Binder variants against a DUF6314 protein

The target is a DUF6314 domain-containing protein from Pseudomonadota.

Target sequence: MFKNLLGSWYLKKKISNGFLGEGLVYLKSKKLNNFHYEEKSLIHKKGNGNTISGYQQFDIIENKNFIKFYFLLGDKKNKIYQKFNNNFKENLISWYFCKKDTYKTYLKVINNNLFKIDHLITGPNKRILIQNTYFRSCKNN

Starting binder sequence: MSDDENYAIIEISDGASEDEAIEYIEAMLESMPPYGSGKIEIRVVSPTTVKYRGERFENSEEAADELVAVLREIKRELEAQ

Here is the predicted structure of the unmutated complex.
Amino acid sequence: MFKNLLGSWYLKKKISNGFLGEGLVYLKSKKLNNFHYEEKSLIHKKGNGNTISGYQQFDIIENKNFIKFYFLLGDKKNKIYQKFNNNFKENLISWYFCKKDTYKTYLKVINNNLFKIDHLITGPNKRILIQNTYFRSCKNN
Amino acid sequence: MSDDENYAIIEISDGASEDEAIEYIEAMLESMPPYGSGKIEIRVVSPTTVKYRGERFENSEEAADELVAVLREIKRELEAQ
Repeated sequence: MFKNLLGSWYLKKKISNGFLGEGLVYLKSKKLNNFHYEEKSLIHKKGNGNTISGYQQFDIIENKNFIKFYFLLGDKKNKIYQKFNNNFKENLISWYFCKKDTYKTYLKVINNNLFKIDHLITGPNKRILIQNTYFRSCKNN
Repeated sequence: MSDDENYAIIEISDGASEDEAIEYIEAMLESMPPYGSGKIEIRVVSPTTVKYRGERFENSEEAADELVAVLREIKRELEAQ
């Protein structure tokens, strides 16, 4: 899966609270079946001057049985953030639990130039859907 | 040089209401899934001045109350100028 997704991507974010985002994502091979995900993004609400910019990174290990995203830094270094069972499903789903909140993540590869990662975040007083759509950014194909 | 740490920067106009600014802080924490340790920086920006303070965290969900307190402290300092 991820060996076919290597390279640069434009990211579009749509968040259910009315925020929109855009970003640049780079996915590279570190070694066989080990990949590095790097994201710089900007989030804003239309008609508002306030902004959120961010940088985040994960390592990804993929084999026949699973796809795992790993935290890279701090006390969580090398701990699993998300695990997808790698079977022949069109949508892969993973759960991450943090205190009272649940992060349900959906991974769907449409083709080599388009994939999606969506997060549904639920807690006692919140329900947020983050839709991320990745469009390949290849300048010299 | 600089560390390869995860980070987020929340930039807020000094004209924004406290409720709007809190909404942005919560939106940032909710819009980026937990990425382990990192830094979140609150910036309150005017035409002439930028006040800012960054905090480290192990989980973005645990940072909300602390970041709201940082925002209130920055706004209090700007009002005292």

Every structure and every effect on binding described here comes from computation, not experiment.

1. Problem: Ile10, on the binder's first strand, rests against target Ile52. Is Ile10Tyr a tighter or a looser binder than the start? Solution: Looser, by prediction, so the start remains the running best. The variant cannot be placed reliably; the ring may be too bulky here.

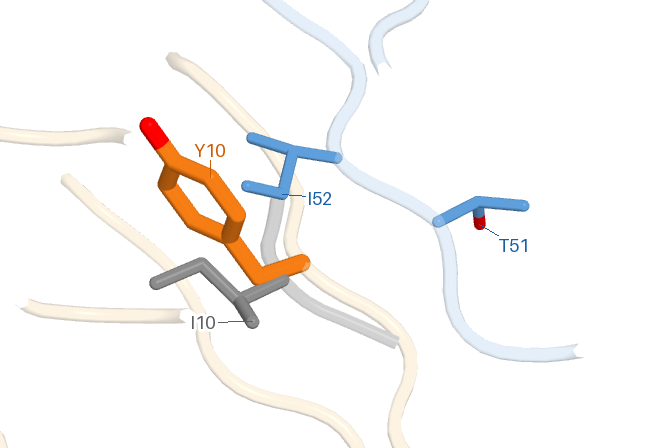
Ile10Tyr overlaid on the earlier pose near target Thr51 and Ile52, with the old side chain gray, the new one orange and target residues blue. Only one of the repeated predictions is pictured each time, with dashes for its possible hydrogen bonds; a bond that most other predictions lack is treated as absent in the text.

2. Problem: Binder loop residue Pro33 touches target Tyr81 and His119. Give a verdict on Pro33Asp: tighter, looser, or the same? Solution: Much looser, as modelled. No dependable pose emerges; a charge probably suits this aromatic patch less than a rigid, nonpolar ring does.

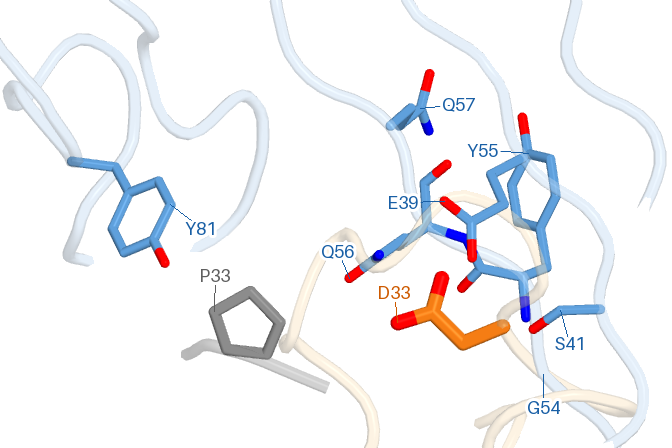
Pro33Asp overlaid on the earlier pose near target Gln56 and Tyr81.

3. Problem: Ala27, in the binder's first helix, contacts target Phe19. Would Ala27Asp hurt binding? Solution: Yes, it is predicted to hurt. The new contacts are uncertain, but stripping water from a carboxylate beside phenylalanine is probably costly.

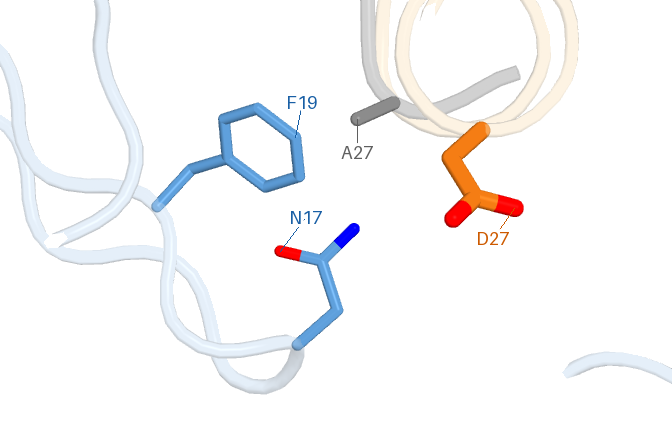
Ala27Asp with target Asn17 and Phe19.

4. Problem: Binder loop residue Asn59 grazes target Lys76 and Cys98. Relative to the running best, is Asn59Asp tighter or looser? Solution: Tighter, by prediction, and it becomes the running best. Asp59 lies against target Lys76 and forms a salt bridge, which plausibly outweighs some lost packing at binder Pro33 and Pro34.

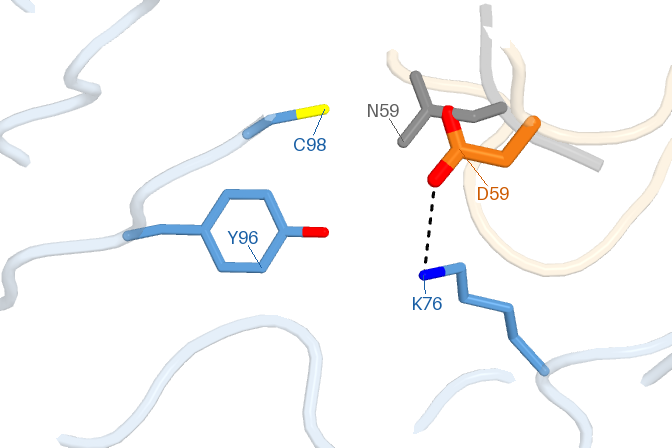
Asn59Asp with target Lys76, Tyr96 and Cys98.

5. Problem: Binder loop residue Asn6 touches target Gln56 and hydrogen-bonds to the Gln57 backbone; binder strand residue Tyr7 meets target Tyr55 through packing and backbone pairing. What is the verdict on Asn6Asp+Tyr7Gly? Solution: Looser, as computed. Both hydrogen bonds survive, but Gly7 loses the packing. That loss, added flexibility or the new charge could be responsible.

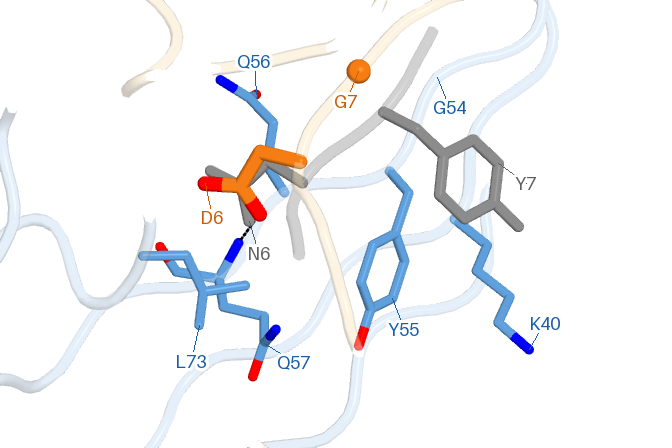
Asn6Asp+Tyr7Gly with target Tyr55, Gln56 and Gln57.

6. Problem: Binder strand residue Ala8 brushes target Ser53 and Gly54, while binder loop residue Gly36 skims target Phe71 and Leu73. Would Ala8Thr+Gly36Gln hurt binding? Solution: Yes, the predicted loss is large. Placement becomes uncertain; either larger side chain might crowd the interface.

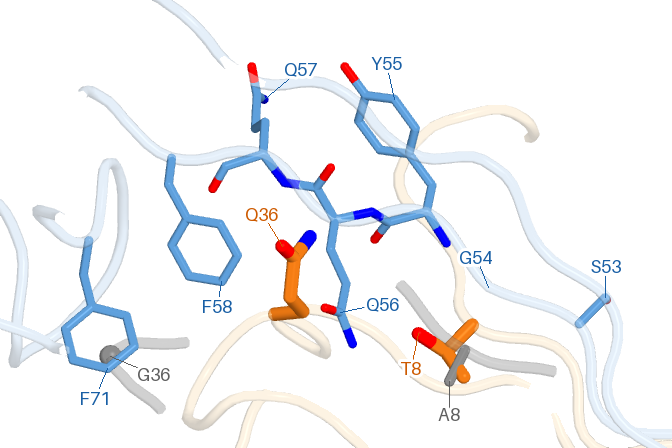
Ala8Thr+Gly36Gln overlaid on the earlier pose near target Ser53, Gly54 and Phe71.

7. Problem: Binder Asp59 forms a salt bridge with target Lys76. Is Asp59Leu tighter or looser than the running best? Solution: It is predicted to be far looser. Its contacts are unresolved, but with aspartate outranking both asparagine and leucine, negative charge seems valuable here.

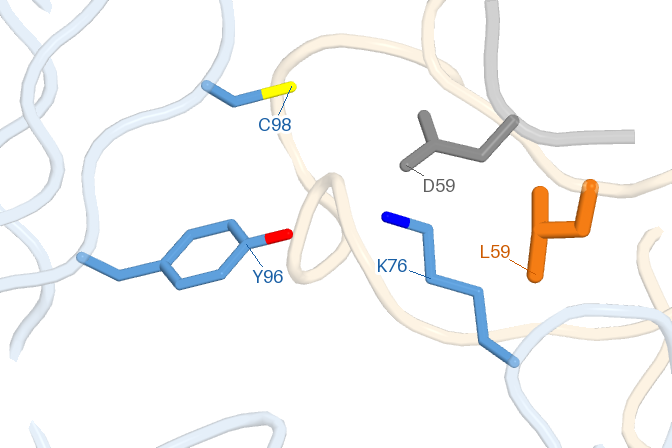
Asp59Leu overlaid on the earlier pose near target Lys76, Tyr96 and Cys98.

8. Problem: On the binder's strand, Ile10 now only grazes target Thr51 and Ile52, and binder Ile12 rests on target Asn50. Give a verdict on Ile10Asn+Ile12Thr. Solution: Much looser, as modelled. No reliable pose results. Losing hydrophobic bulk may unsettle the strand, though neither change can be singled out.

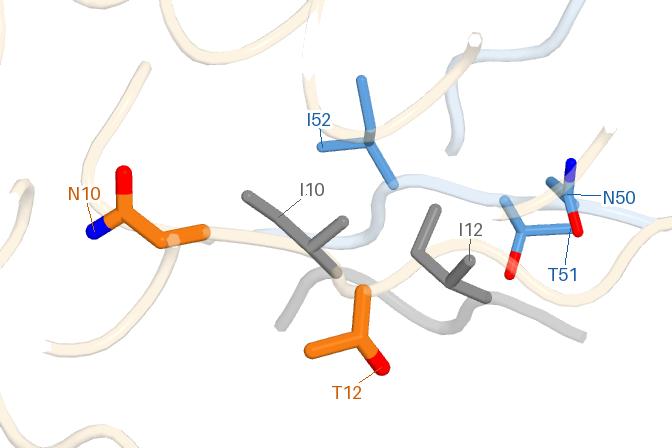
Ile10Asn+Ile12Thr overlaid on the earlier pose near target Asn50, Thr51 and Ile52.

9. Problem: Binder loop residue Glu58 sits near target Asp75, which is also negative. Would Glu58Leu hurt binding? Solution: Yes, it is expected to hurt badly. The variant has no trustworthy placement, and the earlier contacts do not explain why removing a repulsion should cost so much.

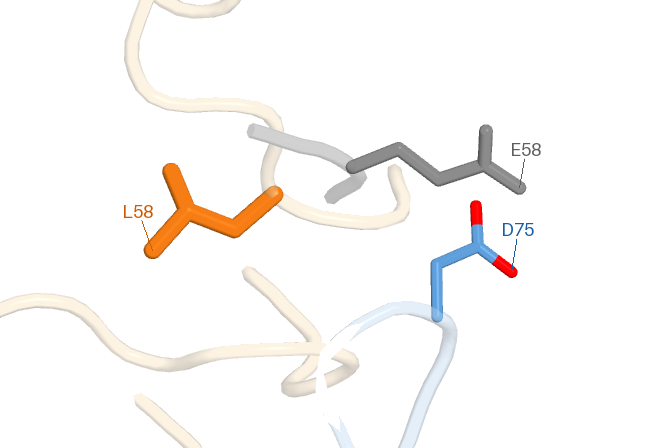
Glu58Leu overlaid on the earlier pose near target Asp75.

10. Problem: Binder Ile12 leans on target Asn50. Is Ile12Gln tighter or looser than the running best? Solution: Far looser, by prediction. The bound arrangement is unclear; despite its polar partner, this strand position may need a branched, nonpolar side chain.

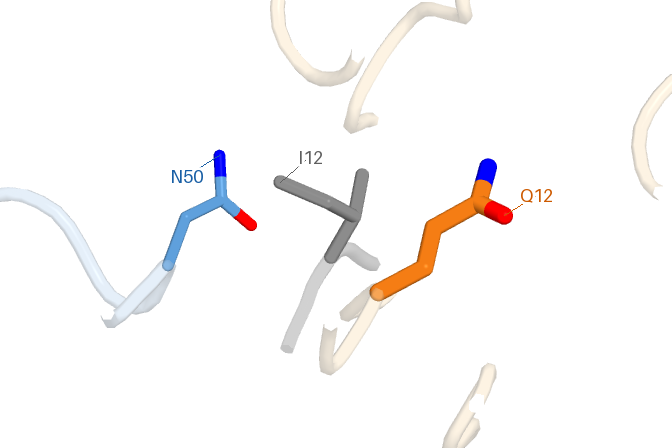
Ile12Gln overlaid on the earlier pose near target Asn50.

11. Problem: Binder helix residue Ala27 touches target Phe19. What is the verdict on Ala27Ile? Solution: Tighter, as computed, and the change is carried forward. Ile27 reaches target Ile15 and Ile52 as well as Phe19. Filling this hydrophobic patch probably explains the gain, although binder Asp59 loses its salt bridge to target Lys76.

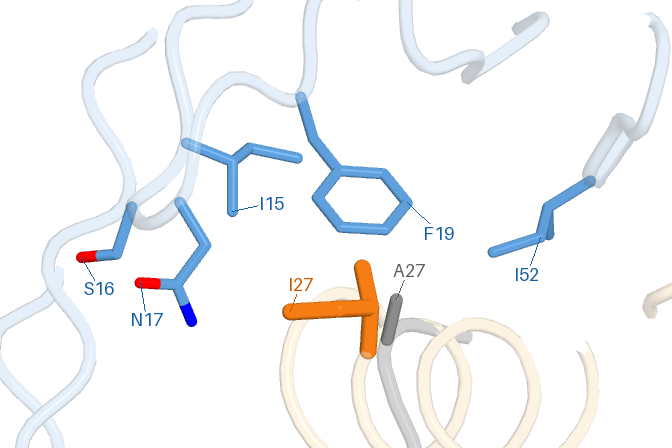
Ala27Ile with target Ile15, Phe19 and Ile52.

12. Problem: Binder strand residue Ile9 pairs backbones with target Ser53. Binder helix residue Tyr24 nestles among target Phe19, Asn50, Thr51 and Ile52, hydrogen-bonding to target Asn48 and the Lys45 backbone. Would Ile9Trp+Tyr24Lys hurt binding? Solution: Yes, a large loss is predicted. The new contacts are unknown. Removing the well-connected ring is a plausible cause, but tryptophan's bulk may contribute.

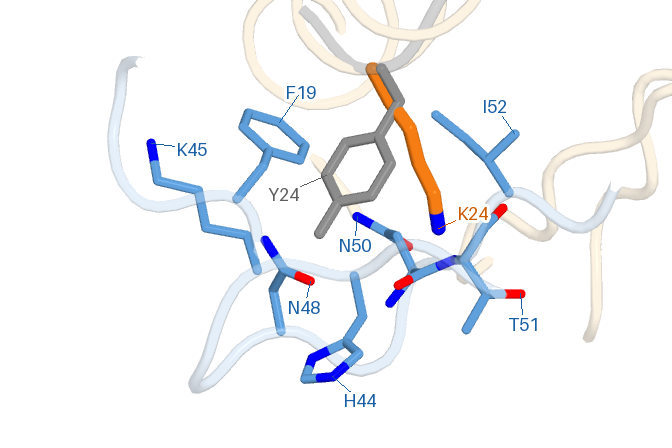
Tyr24Lys overlaid on the earlier pose near target Phe19, Lys45, Asn48 and Ile52.

13. Problem: Binder helix residue Glu30 touches target Ile121 and Ile128, bonds with target Tyr103 and Lys126, and lies near like-charged target Asp101. Binder loop residue Ser37 brushes target Leu73. Is Glu30Ala+Ser37Phe tighter or looser? Solution: Tighter, as modelled, making it the running best. Ala30 keeps only target Ile128, and Phe37 finds no lasting partner, while binder Pro34 and Tyr35 gain target Phe71. Removing a charge from nonpolar surroundings or reshaping the loop may help; the two effects are not separated.

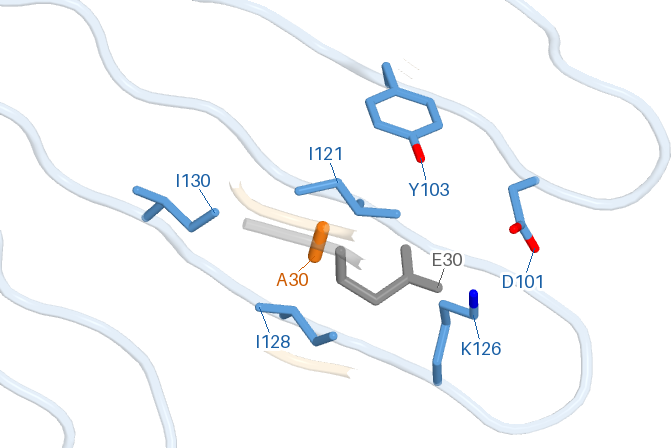
Glu30Ala with target Asp101, Tyr103, Lys126 and Ile128.

14. Problem: Binder strand residue Glu11 pairs backbones with target Thr51, and binder Gly36 skims target Leu73 and Gly74. Give a verdict on Glu11His+Gly36Met. Solution: Looser, by prediction. His11 keeps the pairing, Met36 makes no consistent target contact, and binder Pro34 loses target Phe71. The loop may shift, but either change could be responsible.

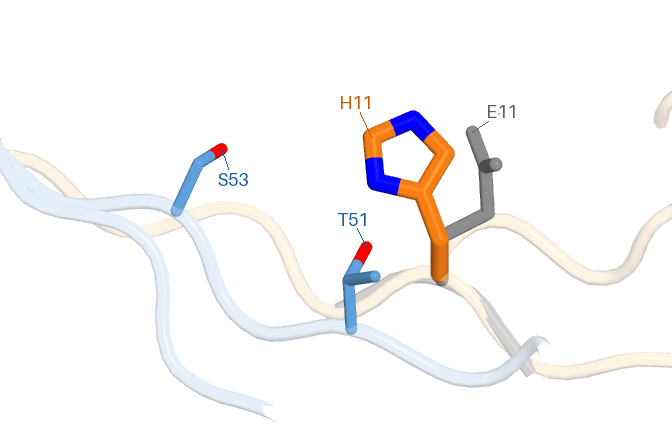
Glu11His with target Thr51 and Ser53.

15. Problem: Binder Glu11 meets target Thr51 through its backbone. Would Glu11Tyr hurt binding? Solution: Yes, it is expected to. The backbone bond persists and some packing is even added elsewhere, so the contacts leave this result unexplained.

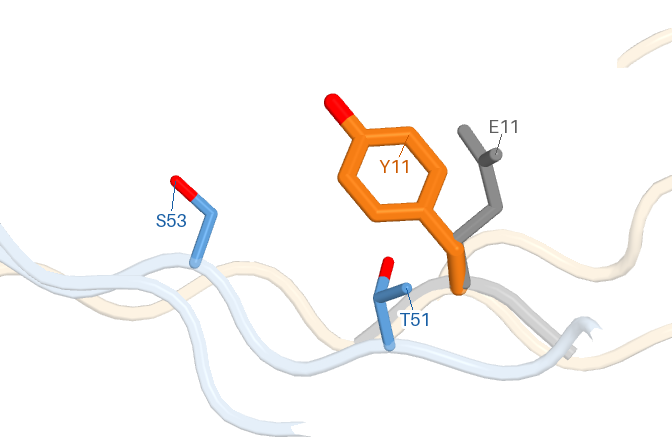
Glu11Tyr with target Thr51 and Ser53.

16. Problem: Binder Ile12 contacts target Asn50. Relative to the running best, is Ile12Val tighter or looser? Solution: Looser, as computed. Val12 keeps that contact, while binder Pro34 loses target Phe71. Since glutamine also falls short, isoleucine's size and nonpolar character may both matter.

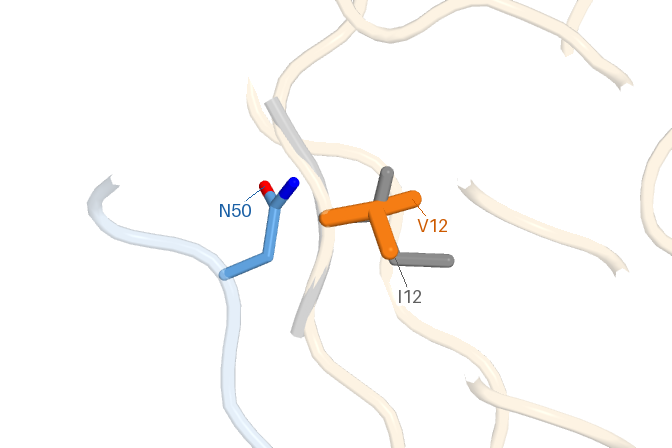
Ile12Val with target Asn50.

17. Problem: Binder Asn6 touches target Gln56 and Leu73 and bonds to the Gln57 backbone; binder Ile27 sits against target Ile15, Phe19, Ile52 and Ile128. What is the verdict on Asn6Asp+Ile27Ala? Solution: Much looser, as modelled. No pose is dependable. Alanine presumably underfills the hydrophobic patch again, and aspartate may add its own penalty.

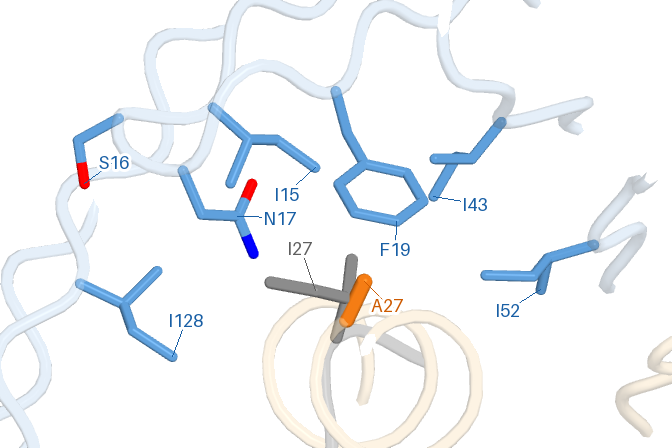
Ile27Ala with target Ile15, Phe19, Ile52 and Ile128.

18. Problem: Binder loop residue Met32 lightly contacts target Tyr55, Gln56 and Tyr103, while binder Pro34 tucks among target Phe71, Tyr81, Tyr96, Cys98 and Tyr103. Would Met32Arg+Pro34Ala hurt binding? Solution: Yes, it is predicted to hurt severely. Placement is uncertain; losing proline's fit among the rings, adding a bulky charge, or both could explain it.

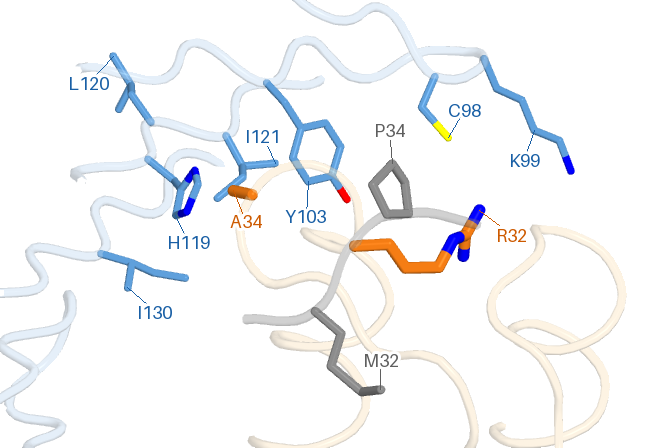
Met32Arg+Pro34Ala overlaid on the earlier pose near target Cys98, Lys99 and Tyr103.

19. Problem: Binder Asn6 lies against target Gln56 and Leu73 and hydrogen-bonds to the Gln57 backbone. Is Asn6Asp alone tighter or looser than the running best? Solution: Far looser, by prediction. Asp6 retains only target Leu73, perhaps because its side chain cannot donate a hydrogen bond. It does keep a bond to target Gln57 in variant 5, however, so the cost probably depends on context.

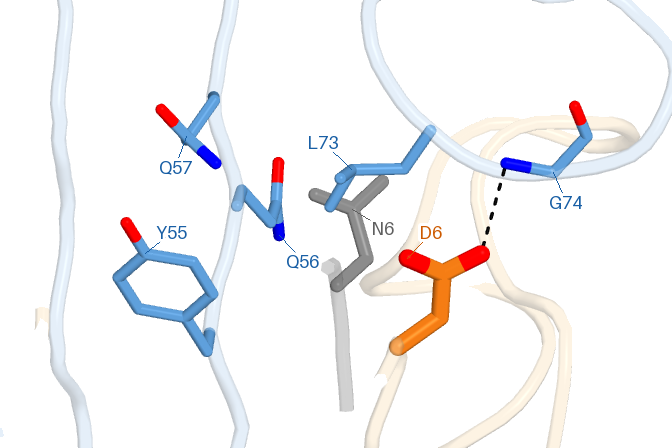
Asn6Asp with target Gln56, Gln57 and Leu73.

The best design overall is variant 13, which carries Ala27Ile+Glu30Ala+Ser37Phe+Asn59Asp. Its interface is modelled with confidence, and its predicted binding is far better than the start's.

Final sequence: MSDDENYAIIEISDGASEDEAIEYIEIMLASMPPYGFGKIEIRVVSPTTVKYRGERFEDSEEAADELVAVLREIKRELEAQ

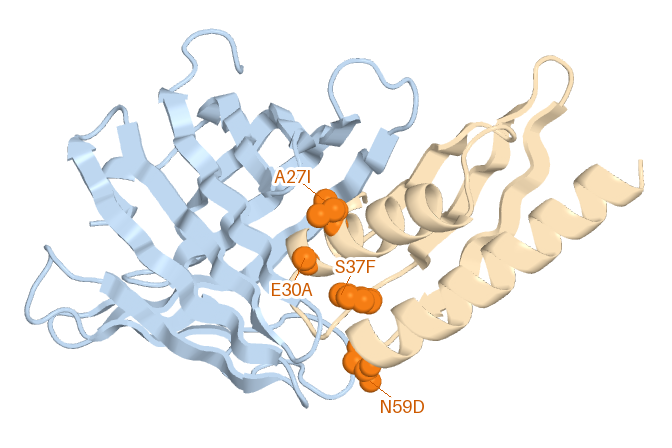
The final complex, with the target pale blue, the binder pale orange and side chains that differ from the start as orange spheres.

The predictions favor a binder strand whose positions 7, 9 and 11 pair backbones with target Tyr55, Ser53 and Thr51, supported by asparagine at 6, isoleucine at 10 and 12, and glutamate at 11. On the binder's helix, they favor a substantial hydrophobic side chain at 27 against target Ile15, Phe19, Ile52 and Ile128, with Tyr24 packing and hydrogen-bonding alongside.

In the binder's loops, the rings of Pro33, Pro34 and Tyr35 cover the target's aromatic patch. An acid is preferred at 59, where it ends up paired with target Lys99. Binder Ala30 and Phe37 are supported only as a pair.

The predictions disfavor aspartate at binder positions 6, 27 and 33, leucine at 58 and 59, tyrosine at 10 and 11, and smaller or polar residues at 12. Replacing binder Tyr24, Pro34 or Gly36 also looks risky, though that evidence comes only from combined changes.